The target is an EthD domain-containing protein from Sphingomonadales, and the sequence used here may be just one domain of it. The binder is a nanobody of 119 residues, numbered sequentially along its chain instead of by an antibody scheme. Every structure and binding outcome that follows is a computed prediction, with nothing measured.

Target sequence: MQIKVIYCLTRKEGISRDSFQTYWRGRHAGLVKERAEAIGMVRYVQSHSYDTAMNGAMAAARGGLDGYDGVMEGWWDSEEQAMAALTSPEGQKAMADLLDDEGEFIDFARSPIFMTHEHVIC

Starting nanobody: EVQLQESGGGLVQAGGSLRLSCAASGRTFSDYIMGWFRQAPGKEREFVAEIIRDGTLKYYADSVKGRFTISRDNAKNTVYLQMNSLKPEDTAVYYCAAWREDYGDYDYWGQGTQVTVSS

Predicted structure:
């Protein structure tokens, strides 16, 4: 069964949204491309938050929280395939490289990351 | 468009320090991501360091992490490379480069400045 990671990203203090998103789609995305095979990830997508009055309205209608600076999605063919790649020496090195780079621009304490099963409804 | 001119290269003893400067002429320097590259004789050009438009995020090649620091002064249209703990392996022509947005690669290049580290 295919699995998908979702990473809801909040930028570190002192970094503008523009700078965060520039680095994320630039150097960090390049690093992900170089490391994707080693971590076994078969698809990677970045969704960059943008300013629109709709954001405030959607949150207000629900009494909800402010949104994130972006959302990352990554896919594996299965949990078994993911674990095989992520526990290999190459996968462990690749994950460490990615985590180190994330520490440059992501506020870990405010950026939830979790695994999901995708259900296509429409 | 932007034109780039490096300066500050020279001969230095191993373990020493050197600061490279890259002056940019033209408008909108603050719109560019800036980088340093180097090329030793007989080798391909390699990435050294990069700094985003407002200077708040930086990226380094593994070979220079902890020894080199990239910085920029947008008021002076200048990017710098502070090189500490220099090794003979750092000997190369150093190039300043500029890249606008997330195009695939750097579009503008300086002429280069020679750095020679003697043992």
């Amino acid at each position: 069964m295919q699995i998908k990671v979702i990473y809801c990203l909040t930028r570190k203090e002192g970094i503008s949204r523009d700078s965060f998103q520039t680095y994320w789609r630039g150097r960090h995305a390049g690093l992900v491309k170089e490391r994707a095979e080693a971590i076994g990830m078969v698809r990677y997508v970045q969704s960059h938050s943008y300013d629109t009055a709709m954001n405030g309205a959607m949150a207000a209608a629900r009494g909800g929280l402010d949104g994130y600076d972006g959302v990352m999605e990554g896919w594996w063919d299965s949990e078994e395939q993911a674990m095989a790649a992520l526990t290999s020496p190459e996968g462990q090195k690749a994950m460490a490289d990615l985590l180190d780079d994330e520490g440059e621009f992501i506020d870990f304490a405010r950026s939830p990351i979790f695994m999901t099963h995708e259900h296509v409804i429409c | 468009e932007v034109q780039l001119q490096e300066s500050g290269g020279g001969l230095v003893q191993a373990g020493g320090s050197l600061r490279l400067s890259c002056a940019a002429s033209g408008r909108t320097f603050s719109d560019y991501i800036m980088g340093w590259f180097r090329q030793a004789p007989g080798k391909e050009r390699e990435f050294v360091a990069e700094i985003i438009r407002d200077g708040t995020l930086k990226y380094y090649a593994d070979s220079v992490k902890g020894r080199f620091t990239i910085s920029r002064d947008n008021a002076k249209n200048t990017v710098y490379l502070q090189m500490n703990s220099l090794k003979p392996e750092d000997t190369a022509v150093y190039y300043c480069a500029a890249w606008r947005e997330d195009y695939g690669d750097y579009d503008y290049w300086g002429q280069g400045t020679q750095v020679t580290v003697s043992s």

The site is mostly helical. It takes in the target's D18, S19, T22, Y23, R25, R27 and L31, the loop from G14 to S16, and a later stretch around D100, E104 and F105. The starting nanobody meets it largely through CDR2, with I33 of CDR1 lying against the target's T22 and framework residue F47 against its R27. Edited positions always belong to the nanobody, and each step is made on the best design so far and compared with it.

The first step, R53H+L57I, is predicted to stabilize the complex. R53 forms a salt bridge with the target's D18 and a hydrogen bond to T22, but it also brings a positive charge close to the target's R25. H53 hydrogen-bonds to D18 and S19 and rests against both, as well as T22, so it may keep a polar grip while easing the repulsion. I57 covers the same hydrophobic patch as the leucine, made of the target's I15, Y23 and F105. The credit cannot be split between the edits, and both are carried forward.

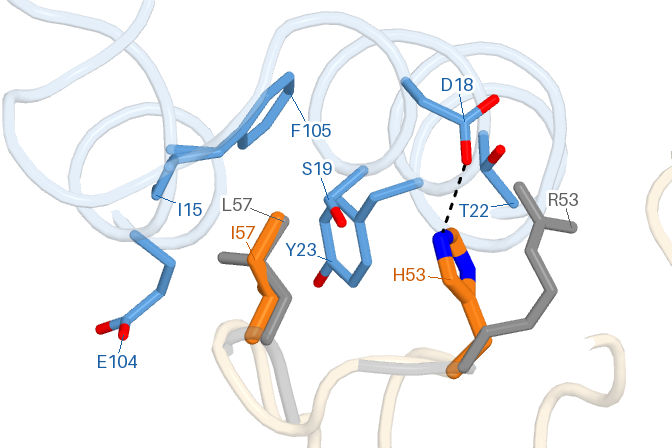
R53H and L57I near the target's I15, D18, S19, T22, Y23 and F105, with old side chains in gray, new ones in orange and target residues in blue. Dashes in these pictures mark polar contacts in a single prediction; a bond that most other predictions lack is treated as absent in the text.

With E50P, the nanobody is predicted to bind far worse. E50 lies along the target's R27 and forms a salt bridge with it, whereas the proline variant has no reliable placement on the target. Proline removes the charge and also constrains the backbone at the start of CDR2, and either could be responsible. E50 stays.

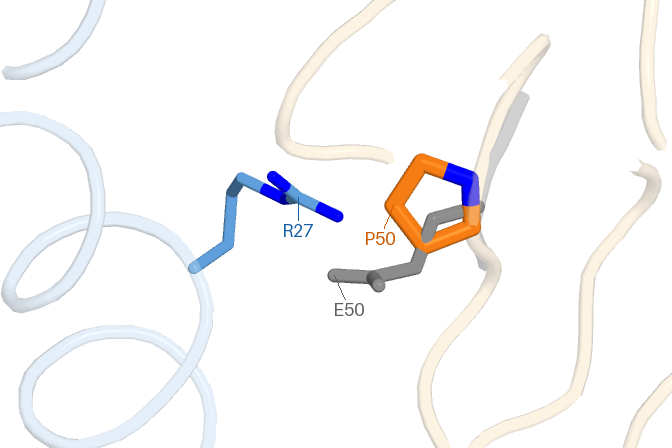
E50P beside the target's R27, with the variant laid onto the earlier design's pose.

Next comes I52Y, which is predicted to destabilize the complex severely. In the best design so far, I52 sits against the target's S19, T22 and Y23, on one face of the helix. With tyrosine, the binding arrangement becomes uncertain. A large aromatic ring probably cannot fit the space that isoleucine fills, and the edit is dropped.

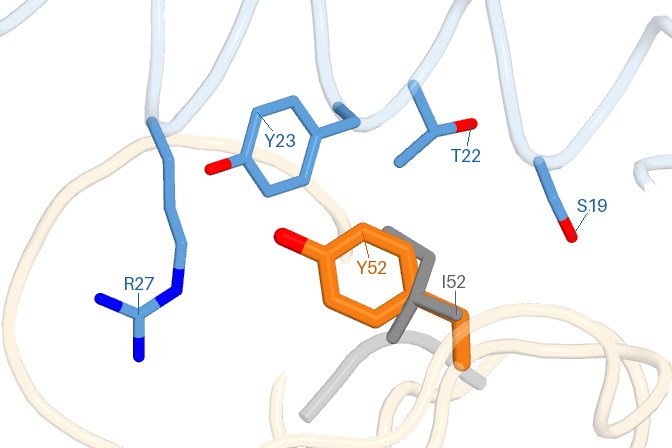
I52Y with the target's S19, T22, Y23 and R27.

I33V+Y59T is predicted to bind worse. Position 33 only grazes the target's T22, whether it is isoleucine or valine. The visible change is at 59, where tyrosine spreads across the target's Y23, R27 and L31, and threonine offers just a hydrogen bond to Y23. Losing that broad contact is a plausible cost, although the valine may contribute. Neither edit is kept.

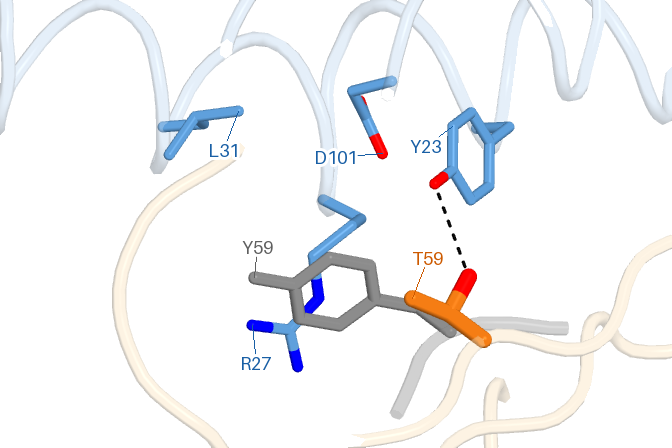
Y59T with the target's Y23, R27, L31 and D101.

For T56S+Y59F, the prediction is a large destabilization. T56 brushes the target's G14, I15 and S19, while Y59 lies on Y23, R27 and L31. The edits are chemically modest, removing a methyl group and a hydroxyl, yet the variant cannot be placed with confidence. The contacts do not explain so large an effect, and the pair is discarded.

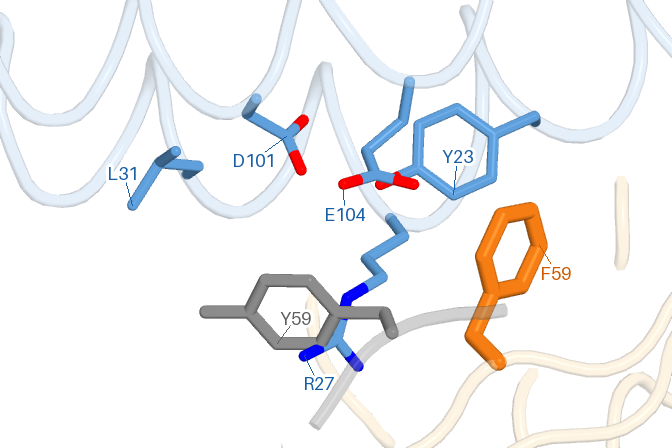
Y59F among the target's Y23, R27, L31, D101 and E104.

The step H53R+Y59E is predicted to bind much worse, and it yields no dependable model of the complex. It gives up the histidine's hydrogen bonds to the target's D18 and S19, and replaces the ring at 59 with an acid. Glutamate might seem a good partner for the target's R27, but it is a poor cover for Y23 and L31, and the target's acidic D101 is nearby. Either edit could contribute, and both are rejected.

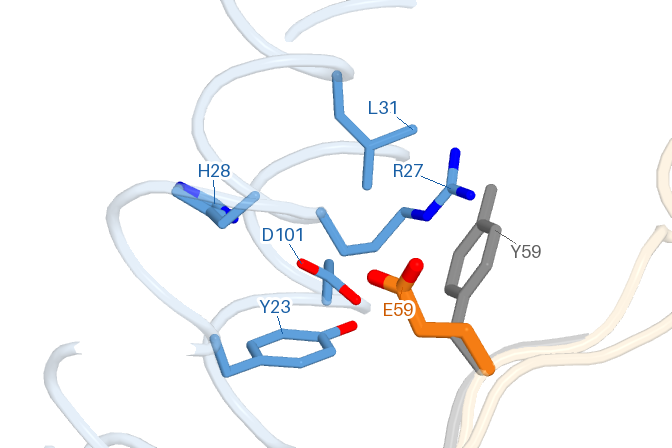
Y59E near the target's Y23, R27, H28, L31 and D101, with the variant laid onto the earlier design's pose.

A large predicted loss of stability follows I33G+Y59D. Glycine removes a light contact with the target's T22 and may loosen CDR1, while aspartate is too short and polar to reproduce the tyrosine's contacts with Y23, R27 and L31. No convincing binding mode remains, so the design is unchanged. Every replacement of Y59 so far has fared worse, though always in company with another edit.

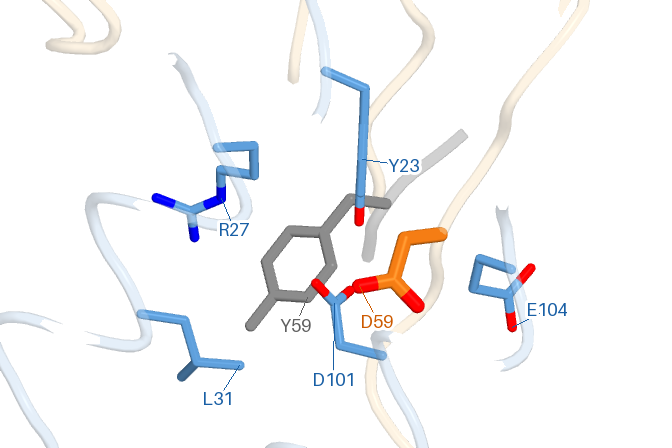
Y59D with the target's Y23, R27, L31, D101 and E104.

I52L is predicted to destabilize the complex greatly. Leucine matches isoleucine in size and hydrophobicity, but the contacts with the target's S19, T22 and Y23 give way to an uncertain placement. Taken with the tyrosine result, this suggests that shape matters here, perhaps the branch close to the backbone that only isoleucine of the three has. I52 is retained.

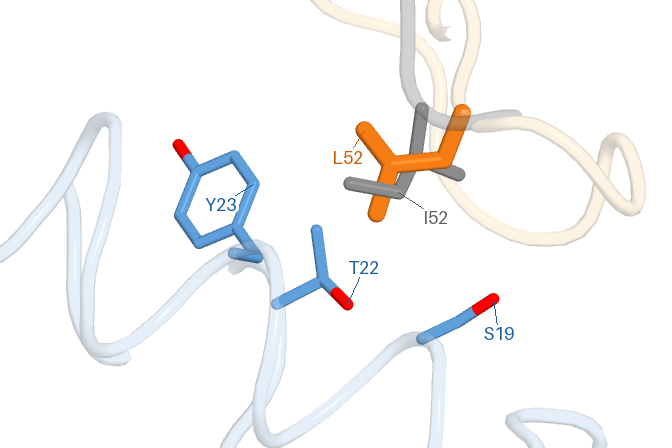
I52L against the target's S19, T22 and Y23.

The nanobody carrying I57F+W99Q is predicted to bind far worse. I57 nestles against the target's I15, Y23 and F105, whereas W99, in CDR3, only skims its G26. Since the variant has no trustworthy pose, new contacts cannot be read. Phenylalanine may be a poor shape for that patch, but the glutamine cannot be cleared, and neither is adopted.

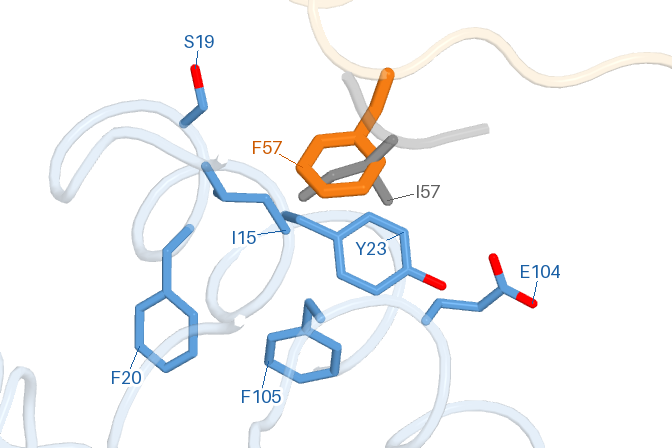
I57F with the target's I15, S19, F20, Y23, E104 and F105.

W99S is predicted to stabilize the complex. The tryptophan's glancing contact with the target's G26 goes, and serine makes no lasting contact in its place. A salt bridge between the nanobody's E101 and the target's R25 disappears too, so the contacts do not account for the gain. A small residue may let CDR3 settle differently, but that is conjecture. The edit joins H53 and I57 in the best design so far.

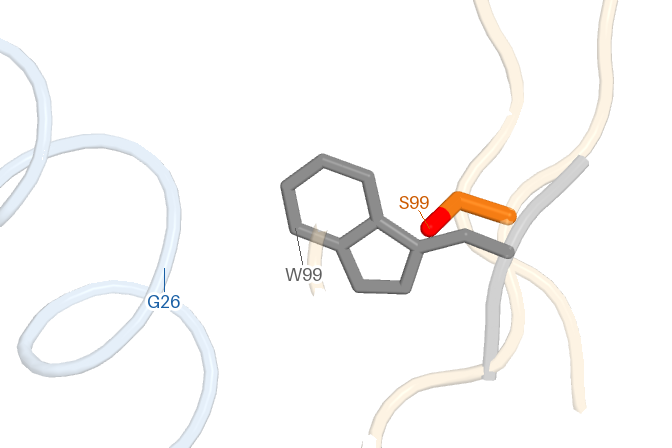
W99S near the target's G26.

R100E leaves predicted binding essentially unchanged. Neither the nanobody's arginine nor the glutamate replacing it holds a contact with the target, which is probably why even a charge reversal has so little effect. R100 is kept.

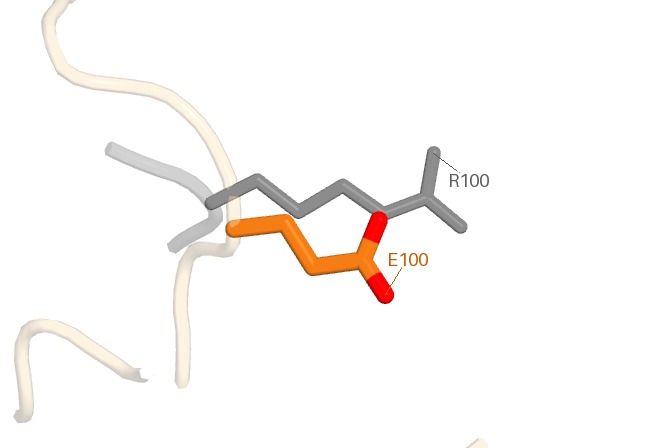
R100E, with no target residue close enough to be drawn.

On its own, T56S makes no real difference to the predicted stability. Serine brushes the target's G14, I15 and S19 just as threonine does, and T56 stays. This points to Y59F as the likelier cause of the earlier loss with T56S+Y59F, although that pair was tested before W99S was in place. The tyrosine's hydroxyl may therefore matter, even with no hydrogen bond evident for it.

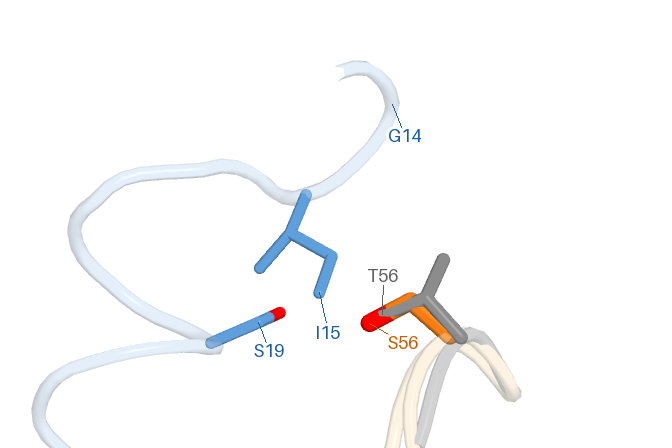
T56S beside the target's G14, I15 and S19.

With D54L, the complex is predicted to be much less stable. D54 hydrogen-bonds to the target's S19, near the beginning of the helix, where an acidic side chain is often well suited. Leucine cannot make that bond and may also disturb the CDR2 turn. The variant finds no well-defined position, and the aspartate remains.

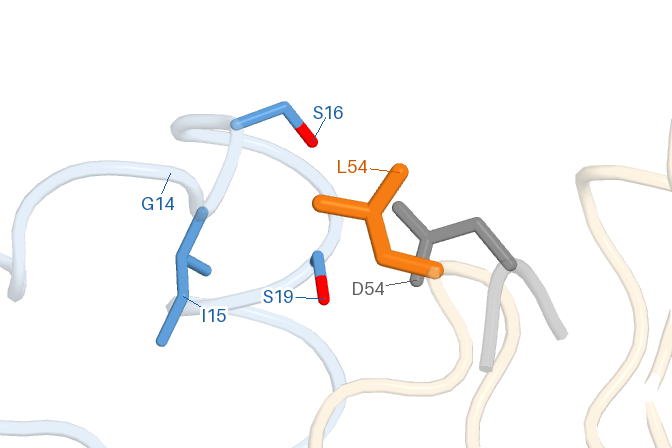
D54L with the target's G14, I15, S16 and S19.

S99K+D102Q is predicted to bind far worse. S99 has no persistent contact, but the nanobody's D102 forms a salt bridge with the target's R25. Together the edits remove an acid and add a base near that arginine, a plausible reason why the modelled complex becomes unreliable. Their effects cannot be separated, and both are set aside.

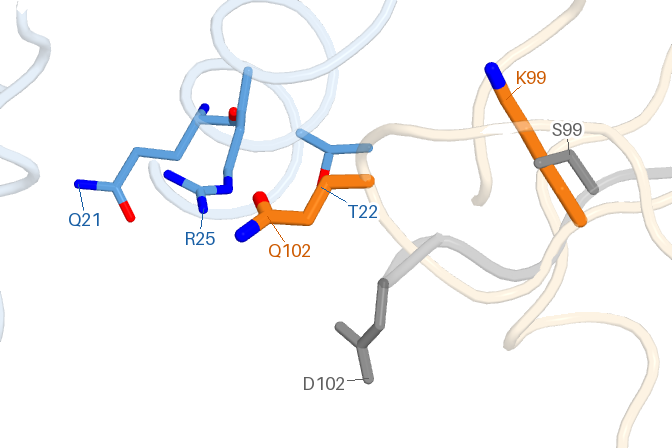
S99K and D102Q near the target's Q21, T22 and R25.

I57M is predicted to destabilize the complex sharply. Isoleucine's contacts with the target's I15, Y23 and F105 give way to an ill-defined pose, even though methionine is also hydrophobic. Leucine and isoleucine both sit on this patch, while the methionine and phenylalanine variants do not hold a pose, which suggests a preference for a compact, branched aliphatic side chain. I57 stays.

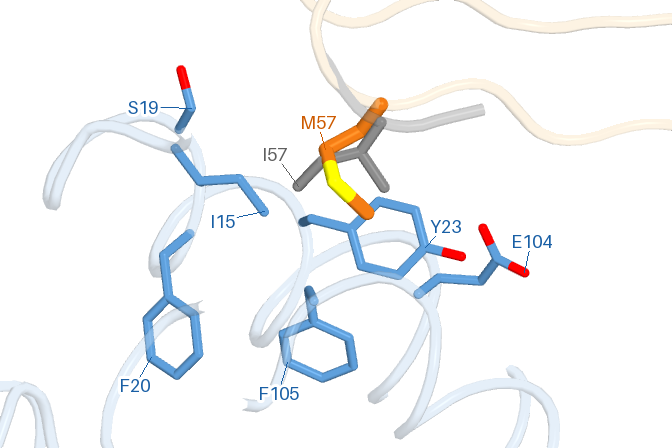
I57M with the target's I15, S19, F20, Y23, E104 and F105.

The best design overall is R53H+L57I+W99S, which is predicted to bind far better than the starting nanobody, with moderate confidence in its modelled interface.

Final nanobody: EVQLQESGGGLVQAGGSLRLSCAASGRTFSDYIMGWFRQAPGKEREFVAEIIHDGTIKYYADSVKGRFTISRDNAKNTVYLQMNSLKPEDTAVYYCAASREDYGDYDYWGQGTQVTVSS

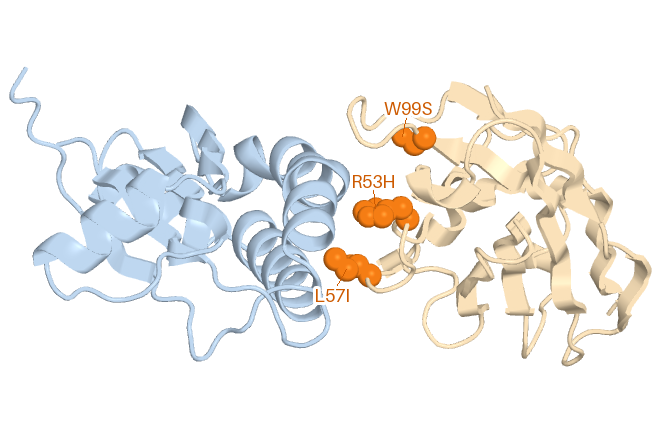
The whole final complex, with the target in pale blue, the nanobody in pale orange and the side chains that differ from the start as orange spheres.

Against this target, the predictions favor a closely fitted CDR2 with a hydrophobic center. That means isoleucine at 52 against the target's S19, T22 and Y23, a branched aliphatic residue at 57 on I15, Y23 and F105, and tyrosine at 59 across Y23, R27 and L31. Around this center, they favor polar partners: H53 for the target's D18, D54 for its S19, and E50, backed by F47, for its R27. In the final model, the nanobody's D102 also pairs with the target's R25, its E101 rests on T22, and its framework K65 pairs with the target's D100, although none of these was tested alone.

Serine is preferred to tryptophan at 99, while positions 56 and 100 tolerate the substitutions tried. The predictions argue against reshaping the side chains at 52, 57 and 59 on the strength of chemical similarity alone, against removing the acids at 50 and 54, and, more tentatively, against adding positive charge near the target's R25.